Student: A phenylalanine on a strand of the target, the endoribonuclease YbeY, lies against both the helix and the last strand of a 63-residue minibinder.

The target sequence is: MANHELTVEVEVFGEAIAEVEAIAPATTWQTWLQTWLRQLAPTLSPIQAYELSLQFTTDAGIAALNRDFRQQDRPTDVLSFAGVDDTPLPLAVLATIPFNLGDLVISVETAQKQCDAHGHSLREELAWLAAHGLLHLLGWDHPDEAQLQAMWAMQRSLLASVGLSLPESAYVAETG

The starting binder is: LLPGKDVFRMYVKDGTVRLVVRDKDGEDSIVNMGKMSPDERLRLRWEVRAYAFHELGTIDVYA

The predicted pose of the binder on its target:
């Protein structure tokens, strides 16, 4: 059941923002992420208010982050910086500020390469990666094939909720 | 980052940058940093993110 009162504030920025603005402006990202979060209906905020940041960058930019935070000196398509809530804040403080879900960083260059290979638009690929990253911010992970398929299924549902779809051949399990 | 305080979060509201901090006595509060340029906000966000990851262990990173 969608939570119609849930809000999210999304800060959209990054060195690759100009290219992304032409295909999906900041207001689109605000709308998409709010729609998705309302569908997912997390219960982390006592005031039903969330925030996150969405950074669009280059392969070089995301590779530096991947090296610094994951010890992998190479580009990736999306990184999610999720809050681990093992350091409790008083409930009174949580009731006065939005719950910070964390940060998403997407390489537009890697996204372009992937959508070219899959045969769909950059707009669709960026939405797919943002949905993937949002699920990570909410605690989803995919250490095995079954969990990866569950995540991809949810990503398809999220994209559908905003009128997007990917070809069924994109992002499918390999069957040998 | 702030002397005598651990910084747990940064957020922007009404154009001002806010930090959620805990002092040496364990008291939490919000520090209003005022308006900052986009470049200043980006640099601060990464400093807070790096501090939280390396010093506090309050950030996990996924791909």
């Amino acid at each position: 059941m969608a939570n119609h009162e849930l809000t999210v504030e999304v800060e959209v920025f990054g060195e690759a923002i100009a290219e992304v603005e032409a295909i999906a402006p900041a207001t689109t990202w605000q709308t998409w992420l709010q729609t998705w979060l309302r569908q997912l209906a997390p219960t982390l905020s006592p005031i039903q208010a969330y925030e996150l940041s969405l950074q669009f960058t280059t392969d070089a930019g995301i590779a530096a982050l991947n090296r610094d935070f994951r010890q992998q000196d190479r580009p990736t398509d999306v990184l999610s910086f999720a809050g681990v809530d093992d350091t409790p804040l008083p409930l009174a403080v949580l009731a006065t500020i939005p719950f910070n879900l964390g940060d998403l960083v997407i390489s537009v260059e890697t996204a372009q390469k992937q959508c070219d290979a899959h045969g769909h638009s950059l707009r669709e690929e960026l939405a797919w990666l943002a949905a993937h990253g949002l699920l990570h911010l909410l605690g989803w992970d995919h250490p095995d094939e079954a969990q990866l398929q569950a995540m991809w299924a949810m990503q398809r549902s999220l994209l559908a909720s905003v009128g997007l779809s990917l070809p069924e051949s994109a992002y499918v399990a390999e069957t040998g | 980052l702030l002397p005598g305080k651990d910084v747990f979060r940064m957020y922007v509201k009404d154009g001002t940058v806010r930090l959620v901090v805990r002092d040496k006595d364990g008291e939490d509060s919000i520090v209003n940093m005022g308006k900052m340029s986009p470049d200043e906000r980006l640099r601060l966000r990464w400093e807070v993110r790096a501090y939280a990851f390396h010093e506090l262990g309050t950030i996990d990173v996924y791909a």

What surrounds that ring?

Tutor: That is target Phe81, touched by binder Trp46, Arg49, Ile59 and Val61. The target also offers Phe69, the acidic Glu11 and Asp103, and a strand edge from Ser80 to Val84. All structures and binding outcomes here are computed predictions, not measurements. Each mutant is compared with the best design so far, the template.

Student: Binder Arg9 grazes the target around Asn100, Phe53 rests on target Phe69, and Ala63 hydrogen-bonds through its backbone to target His136. Would the R9V, F53V, A63G mutant outcompete the template?

Tutor: Plausibly not; they are predicted to be evenly matched. Val9 meets target Leu89 and Val53 keeps target Phe69, while Gly63 loses the hydrogen bond. Gains and losses may cancel. The template stays.

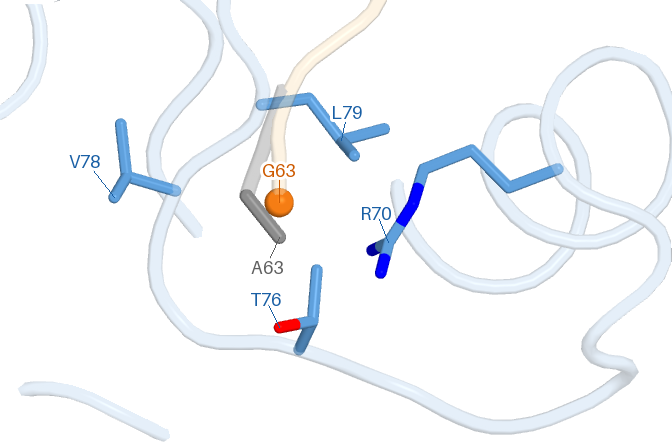
A63G near target Arg70, Val78 and Leu79, with the old side chain gray, the new orange and target residues blue. These views use one predicted model apiece and draw its polar contacts as dashes; a bond that most other predictions lack is treated as absent in the text.

Student: Binder Arg45 forms salt bridges with target Glu11 and Asp103, and Gly57 brushes target Val84. How would R45K with G57S change the interaction?

Tutor: It is predicted to weaken it, and no reliable pose emerges. Lysine may bridge the acids less well, or the loop may need glycine.

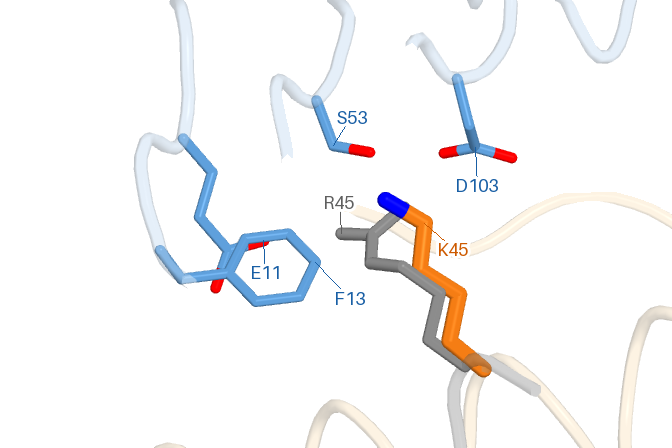
R45K laid onto the earlier pose, near target Glu11 and Asp103.

Student: Binder Asp60 pairs its backbone with target Ala82 and touches target Val84. Is D60R, with R9S at the loosely engaged Arg9, bad news for binding?

Tutor: No, the prediction is good news, and this becomes the template. Arg60 keeps the same contacts, Ser9 meets target Asn100, and binder Arg22 bonds to the backbone of target Thr87. Either replacement could be responsible.

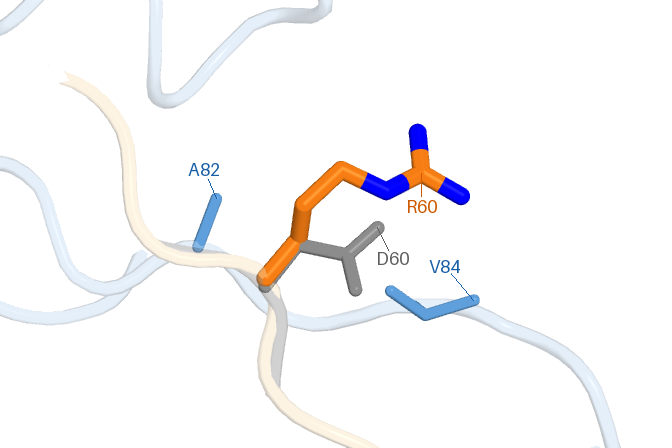
D60R beside target Ala82 and Val84.

Student: Binder Val61 nestles among target Phe69, Arg70 and Phe81. Is V61E tolerated without loss of affinity?

Tutor: Yes, predicted affinity is about unchanged, so the template stays. In a different pose, Glu61 forms salt bridges with target Arg70 and Arg74 and a hydrogen bond with target Thr76, perhaps offsetting the lost aromatic contacts.

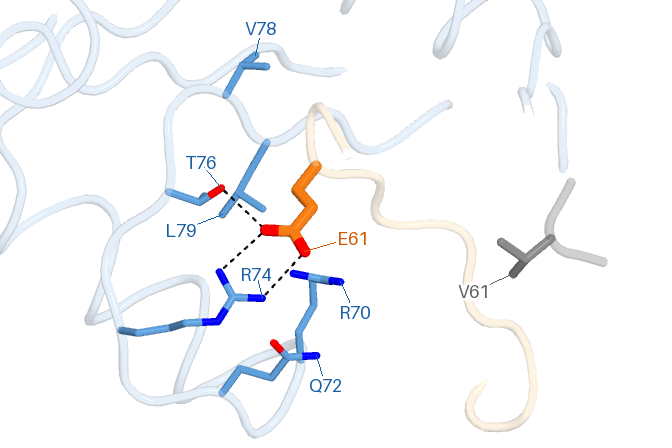
V61E near target Arg70, Arg74 and Thr76, with the old binder laid onto the new pose.

Student: Binder Arg22 bonds to target Thr87, Ile30 touches target Ile97, and Tyr62 lies against target Ala82, His136 and Asp141. Would R22M, I30F and Y62V together outcompete the template?

Tutor: No, that mutant is expected to lose. Phe30 reaches target Val93, but Met22 has no lasting contact. Val62 keeps the backbone pairing with target Ser80 and the His136 contact, losing the others. The shorter side chain may account for part of the loss.

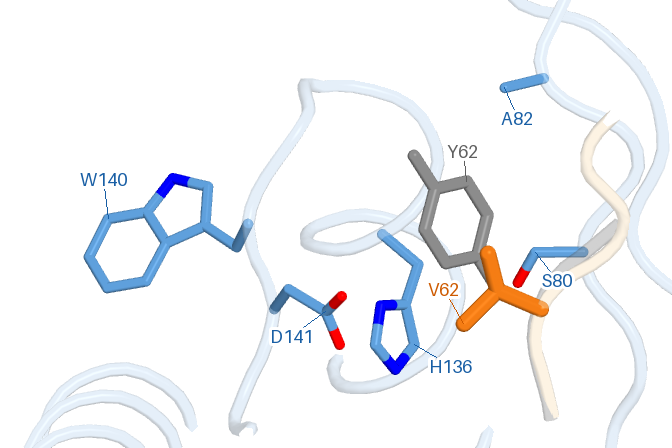
Y62V near target Ser80, His136 and Asp141.

Student: Binder Gly57 now has no steady partner. How would G57I change the interaction?

Tutor: It would greatly weaken predicted binding, leaving no dependable pose. Contacts don't explain this; the loop before the last strand may need a backbone shape that glycine adopts easily.

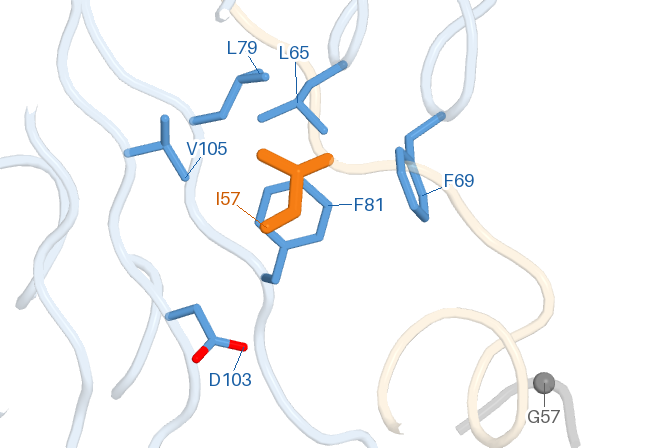
G57I laid onto the earlier pose, with target Phe69, Leu79 and Phe81.

Student: Binder Leu42 leans on target Phe13. Is L42R bad news?

Tutor: Neither good nor bad, by prediction, so it isn't kept. Arg42 retains that contact and pairs with target Glu11, but the pose shifts and other contacts are traded, possibly cancelling the benefit.

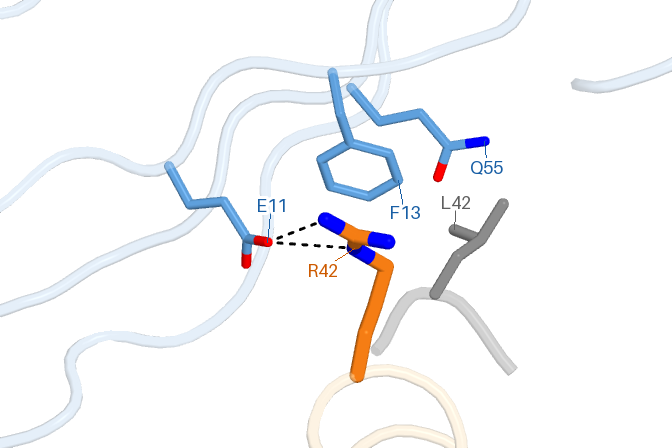
L42R beside target Glu11 and Phe13.

Student: Binder Ser9 touches target Asn100, and Leu42 still meets target Phe13. Are S9P and L42E tolerated together?

Tutor: Yes, and predicted affinity even improves, giving a new template. Both positions keep their partners, and binder Val12 gains contact with target Glu11. The contacts offer little explanation.

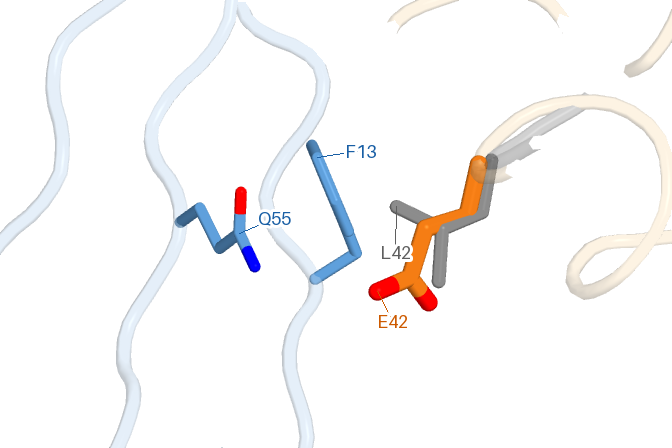
L42E beside target Phe13 and Gln55.

Student: Binder Arg41 makes a salt bridge with target Glu11. Would R41L outcompete the template?

Tutor: No, it is predicted to lose. Leu41 hardly reaches that glutamate, and binder Trp46 slips off target Phe81. The charge pair probably helps seat the helix.

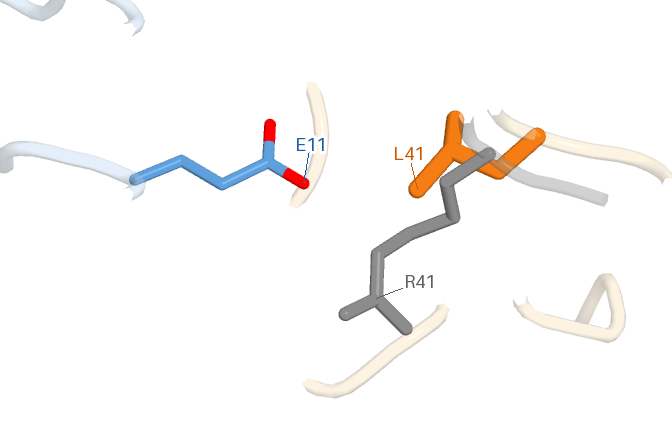
R41L beside target Glu11.

Student: Binder Glu42 touches target Phe13, and Val61 sits against target Phe69, Arg70 and Phe81. How would E42V with V61N change the interaction?

Tutor: It would sharply weaken modelled binding, with no trustworthy pose. Asparagine may sacrifice nonpolar packing without the salt bridges that Glu61 can make, though E42V could also contribute.

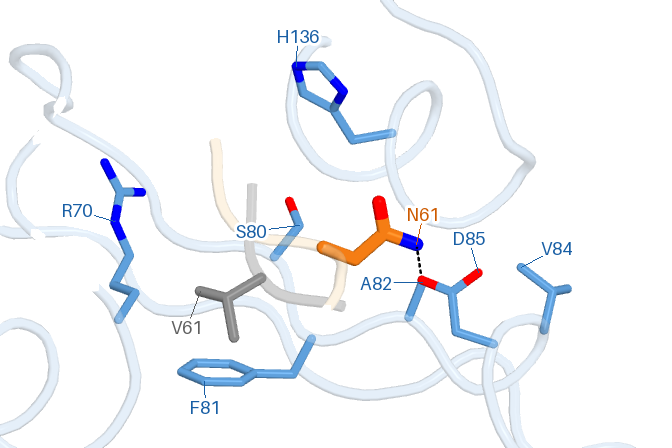
V61N with target Arg70, Ser80 and Phe81.

Student: Binder Ile59 rests on target Phe81. Is I59W bad news?

Tutor: Yes, predicted binding falls. Trp59 keeps that contact and spreads onto target Ala82, Gly83 and Gly102. It touches more, but its bulk may crowd the paired strands.

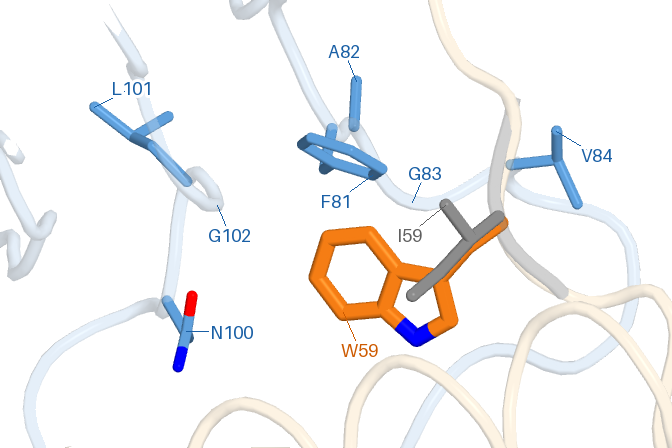
I59W near target Phe81, Gly83 and Gly102.

Student: Binder Asp28 touches target Pro90, while Arg49 lies along target Phe69 and Phe81 and forms a salt bridge with target Asp103. Are D28M and R49P tolerated together?

Tutor: No, much of the predicted affinity is lost, and the pose is uncertain. Proline probably disrupts the helix, although this mutant doesn't isolate it.

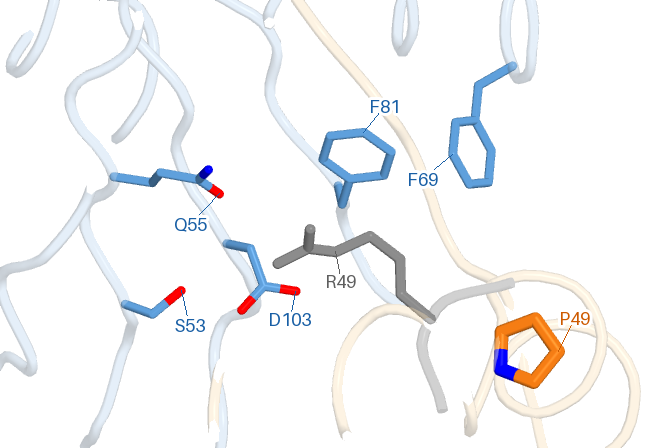
R49P laid onto the earlier pose, near target Phe69, Phe81 and Asp103.

Student: Would R49I alone, replacing that same arginine, outcompete the template?

Tutor: Yes, it is predicted to, and it becomes the template. Ile49 touches the same partners without the salt bridge, and binder Trp46 adds packing against target Gln55. Nonpolar fit against the rings seems to matter more here than charge.

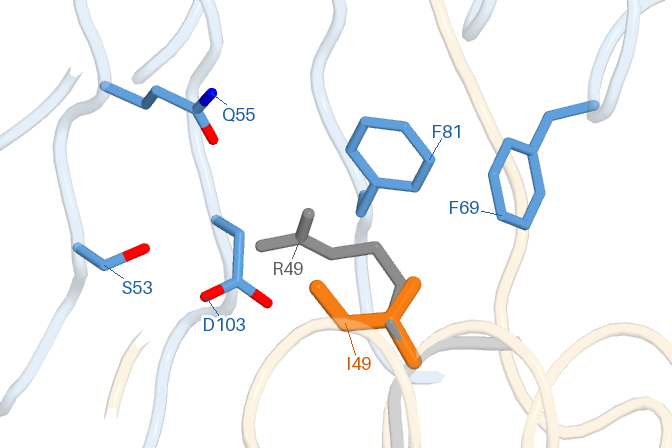
R49I near target Phe69, Phe81 and Asp103.

Student: Binder Arg22 now bonds to the backbone of target Pro88, and Tyr62 contacts target Ser80, Ala82, His136 and Asp141. How would R22E with Y62F change the interaction?

Tutor: It is predicted to weaken it greatly. Phe62 preserves those contacts, but Glu22 disengages, and binder Pro9 and Tyr11 lose packing. That hints at the charge reversal, without clearing the missing hydroxyl.

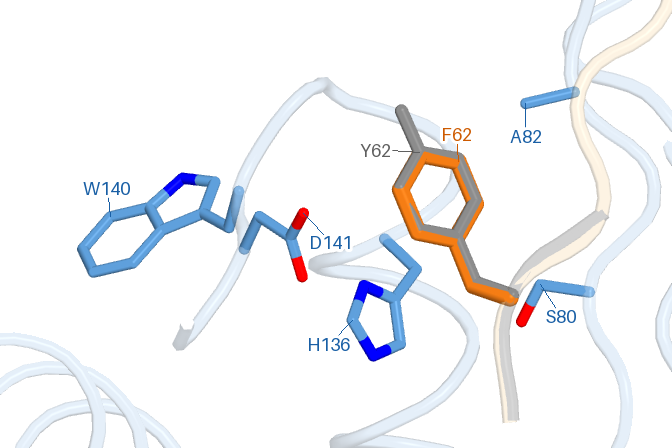
Y62F near target Ser80, His136 and Asp141.

Student: Binder Tyr11 touches target Glu51, Ile97, Pro98 and Asn100; binder Asp28 and Phe53 meet target Pro90 and Phe69 respectively. Is combining Y11H, D28W and F53Y bad news?

Tutor: No, it's good news for predicted binding, and all three enter the template. His11 hydrogen-bonds to target Glu51, Trp28 covers target Leu89 and Pro90, and Tyr53 adds a bond to the backbone of target Phe69. Each could help, but none can be credited alone.

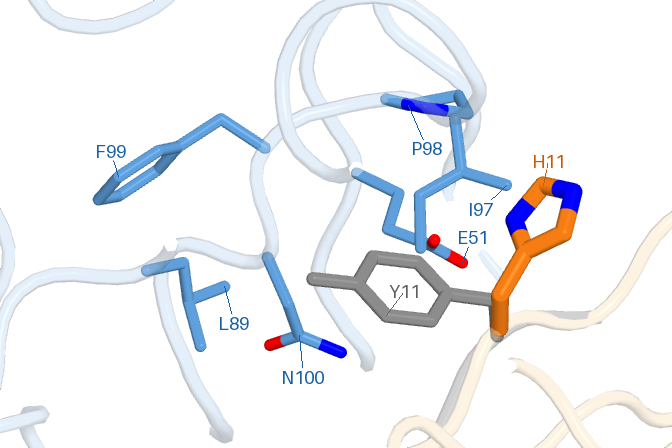
Y11H near target Glu51, Ile97 and Pro98.

Student: Binder Lys13 makes a salt bridge with target Glu9, and Tyr53 holds target Phe69. Are K13Y and Y53Q tolerated together?

Tutor: No, predicted affinity drops. Tyr13 finds no stable partner, while Gln53 keeps both the packing and the hydrogen bond. The lost charge pair or the lost ring at position 53 may be the cost.

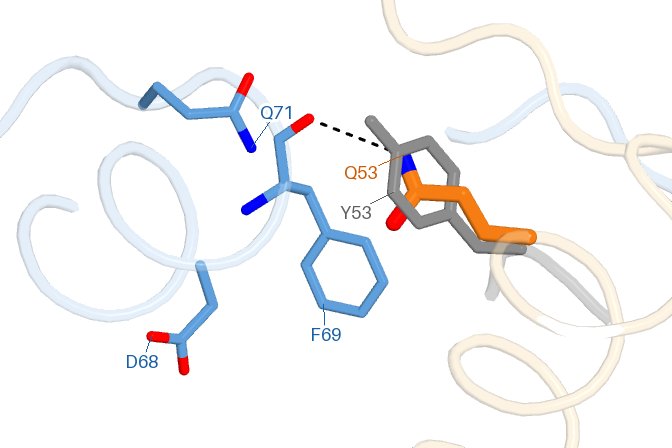
Y53Q near target Asp68, Phe69 and Gln71.

Student: Binder His11 bonds to target Glu51 and touches target Ile97 and Pro98. Would H11D outcompete the template?

Tutor: Plausibly not; the predictions look level, so histidine stays. Asp11 still touches target Glu51 and Ile97, despite bringing like charges together. This position appears forgiving.

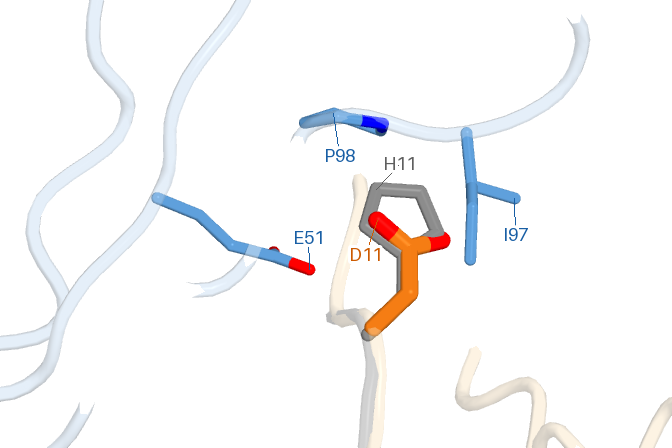
H11D near target Glu51, Ile97 and Pro98.

Student: Binder Met10 bonds through its backbone to target Asn100, and Arg41 pairs with target Glu11. How would M10R with R41N change the interaction?

Tutor: It is expected to weaken it. Arg10 keeps the backbone bond and forms a salt bridge with target Glu11, to which Asn41 only hydrogen-bonds. Together with R41L, this suggests the charge serves best at position 41.

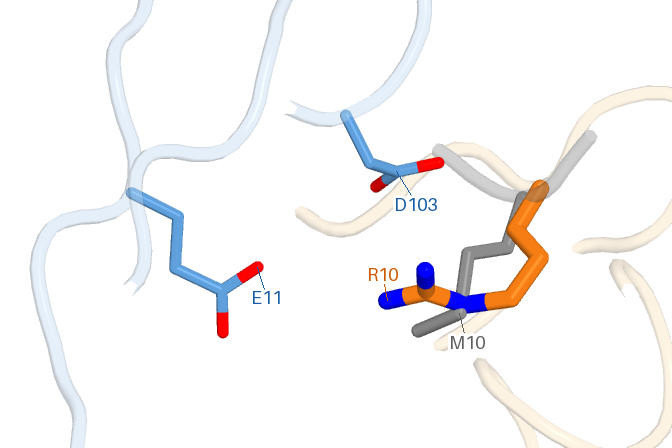
M10R near target Glu11 and Asp103.

Student: Binder Pro9 rests against target Asn100. Is P9S bad news?

Tutor: No, predicted binding improves, and serine is kept. Ser9 only skims target Leu89 and Asn100, but binder His11 gains a bond to the backbone of target Pro98. Serine may let the strand settle better. That hints that L42E drove the earlier joint gain, though the surrounding sequence differs.

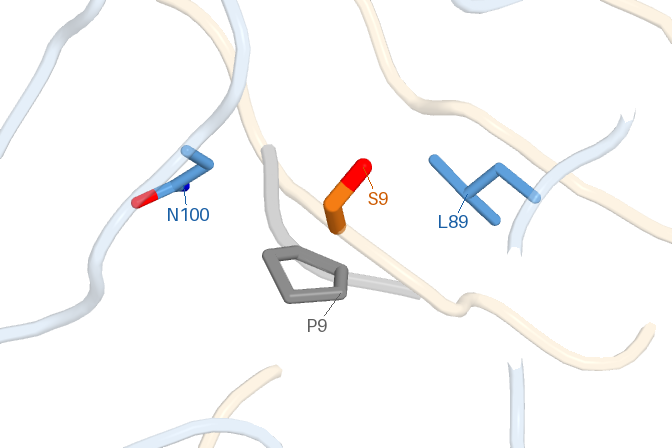
P9S near target Leu89 and Asn100.

Student: Which design is best overall?

Tutor: That last mutant, carrying R9S, Y11H, D28W, L42E, R49I, F53Y and D60R. It is predicted to bind far better than the start, with a confidently modelled interface.

Its sequence is: LLPGKDVFSMHVKDGTVRLVVRDKDGEWSIVNMGKMSPDERERLRWEVIAYAYHELGTIRVYA

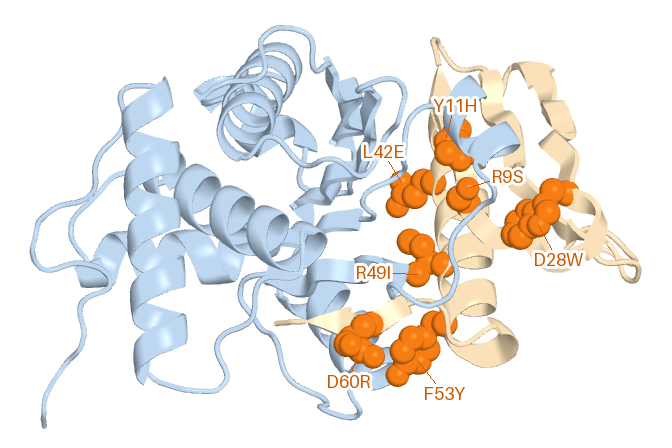
The final complex, with the target pale blue, the binder pale orange and side chains that differ from the start as orange spheres.

Student: What does this target want from a binder?

Tutor: The predictions favor backbone pairing of binder Thr58, Arg60 and Tyr62 with target Val84, Ala82 and Ser80, preceded by glycine at binder position 57. Around target Phe69 and Phe81, they favor the binder's aromatic Trp46 and Tyr53 and its branched, nonpolar Ile49, Ile59 and Val61, though Trp46 is never varied.

They also favor arginines at binder positions 41 and 45, facing target Glu11 and, for the latter, Asp103; the evidence is clearest for Arg41. Support for binder Lys13, Arg22, Trp28, Glu42 and the tyrosines at 53 and 62 comes only from combined replacements.

They disfavor isoleucine at binder position 57, a bulky ring at 59 and loss of the charge at 41, and probably also proline in the helix or first strand, an acid at 22 and a neutral polar side chain at 61.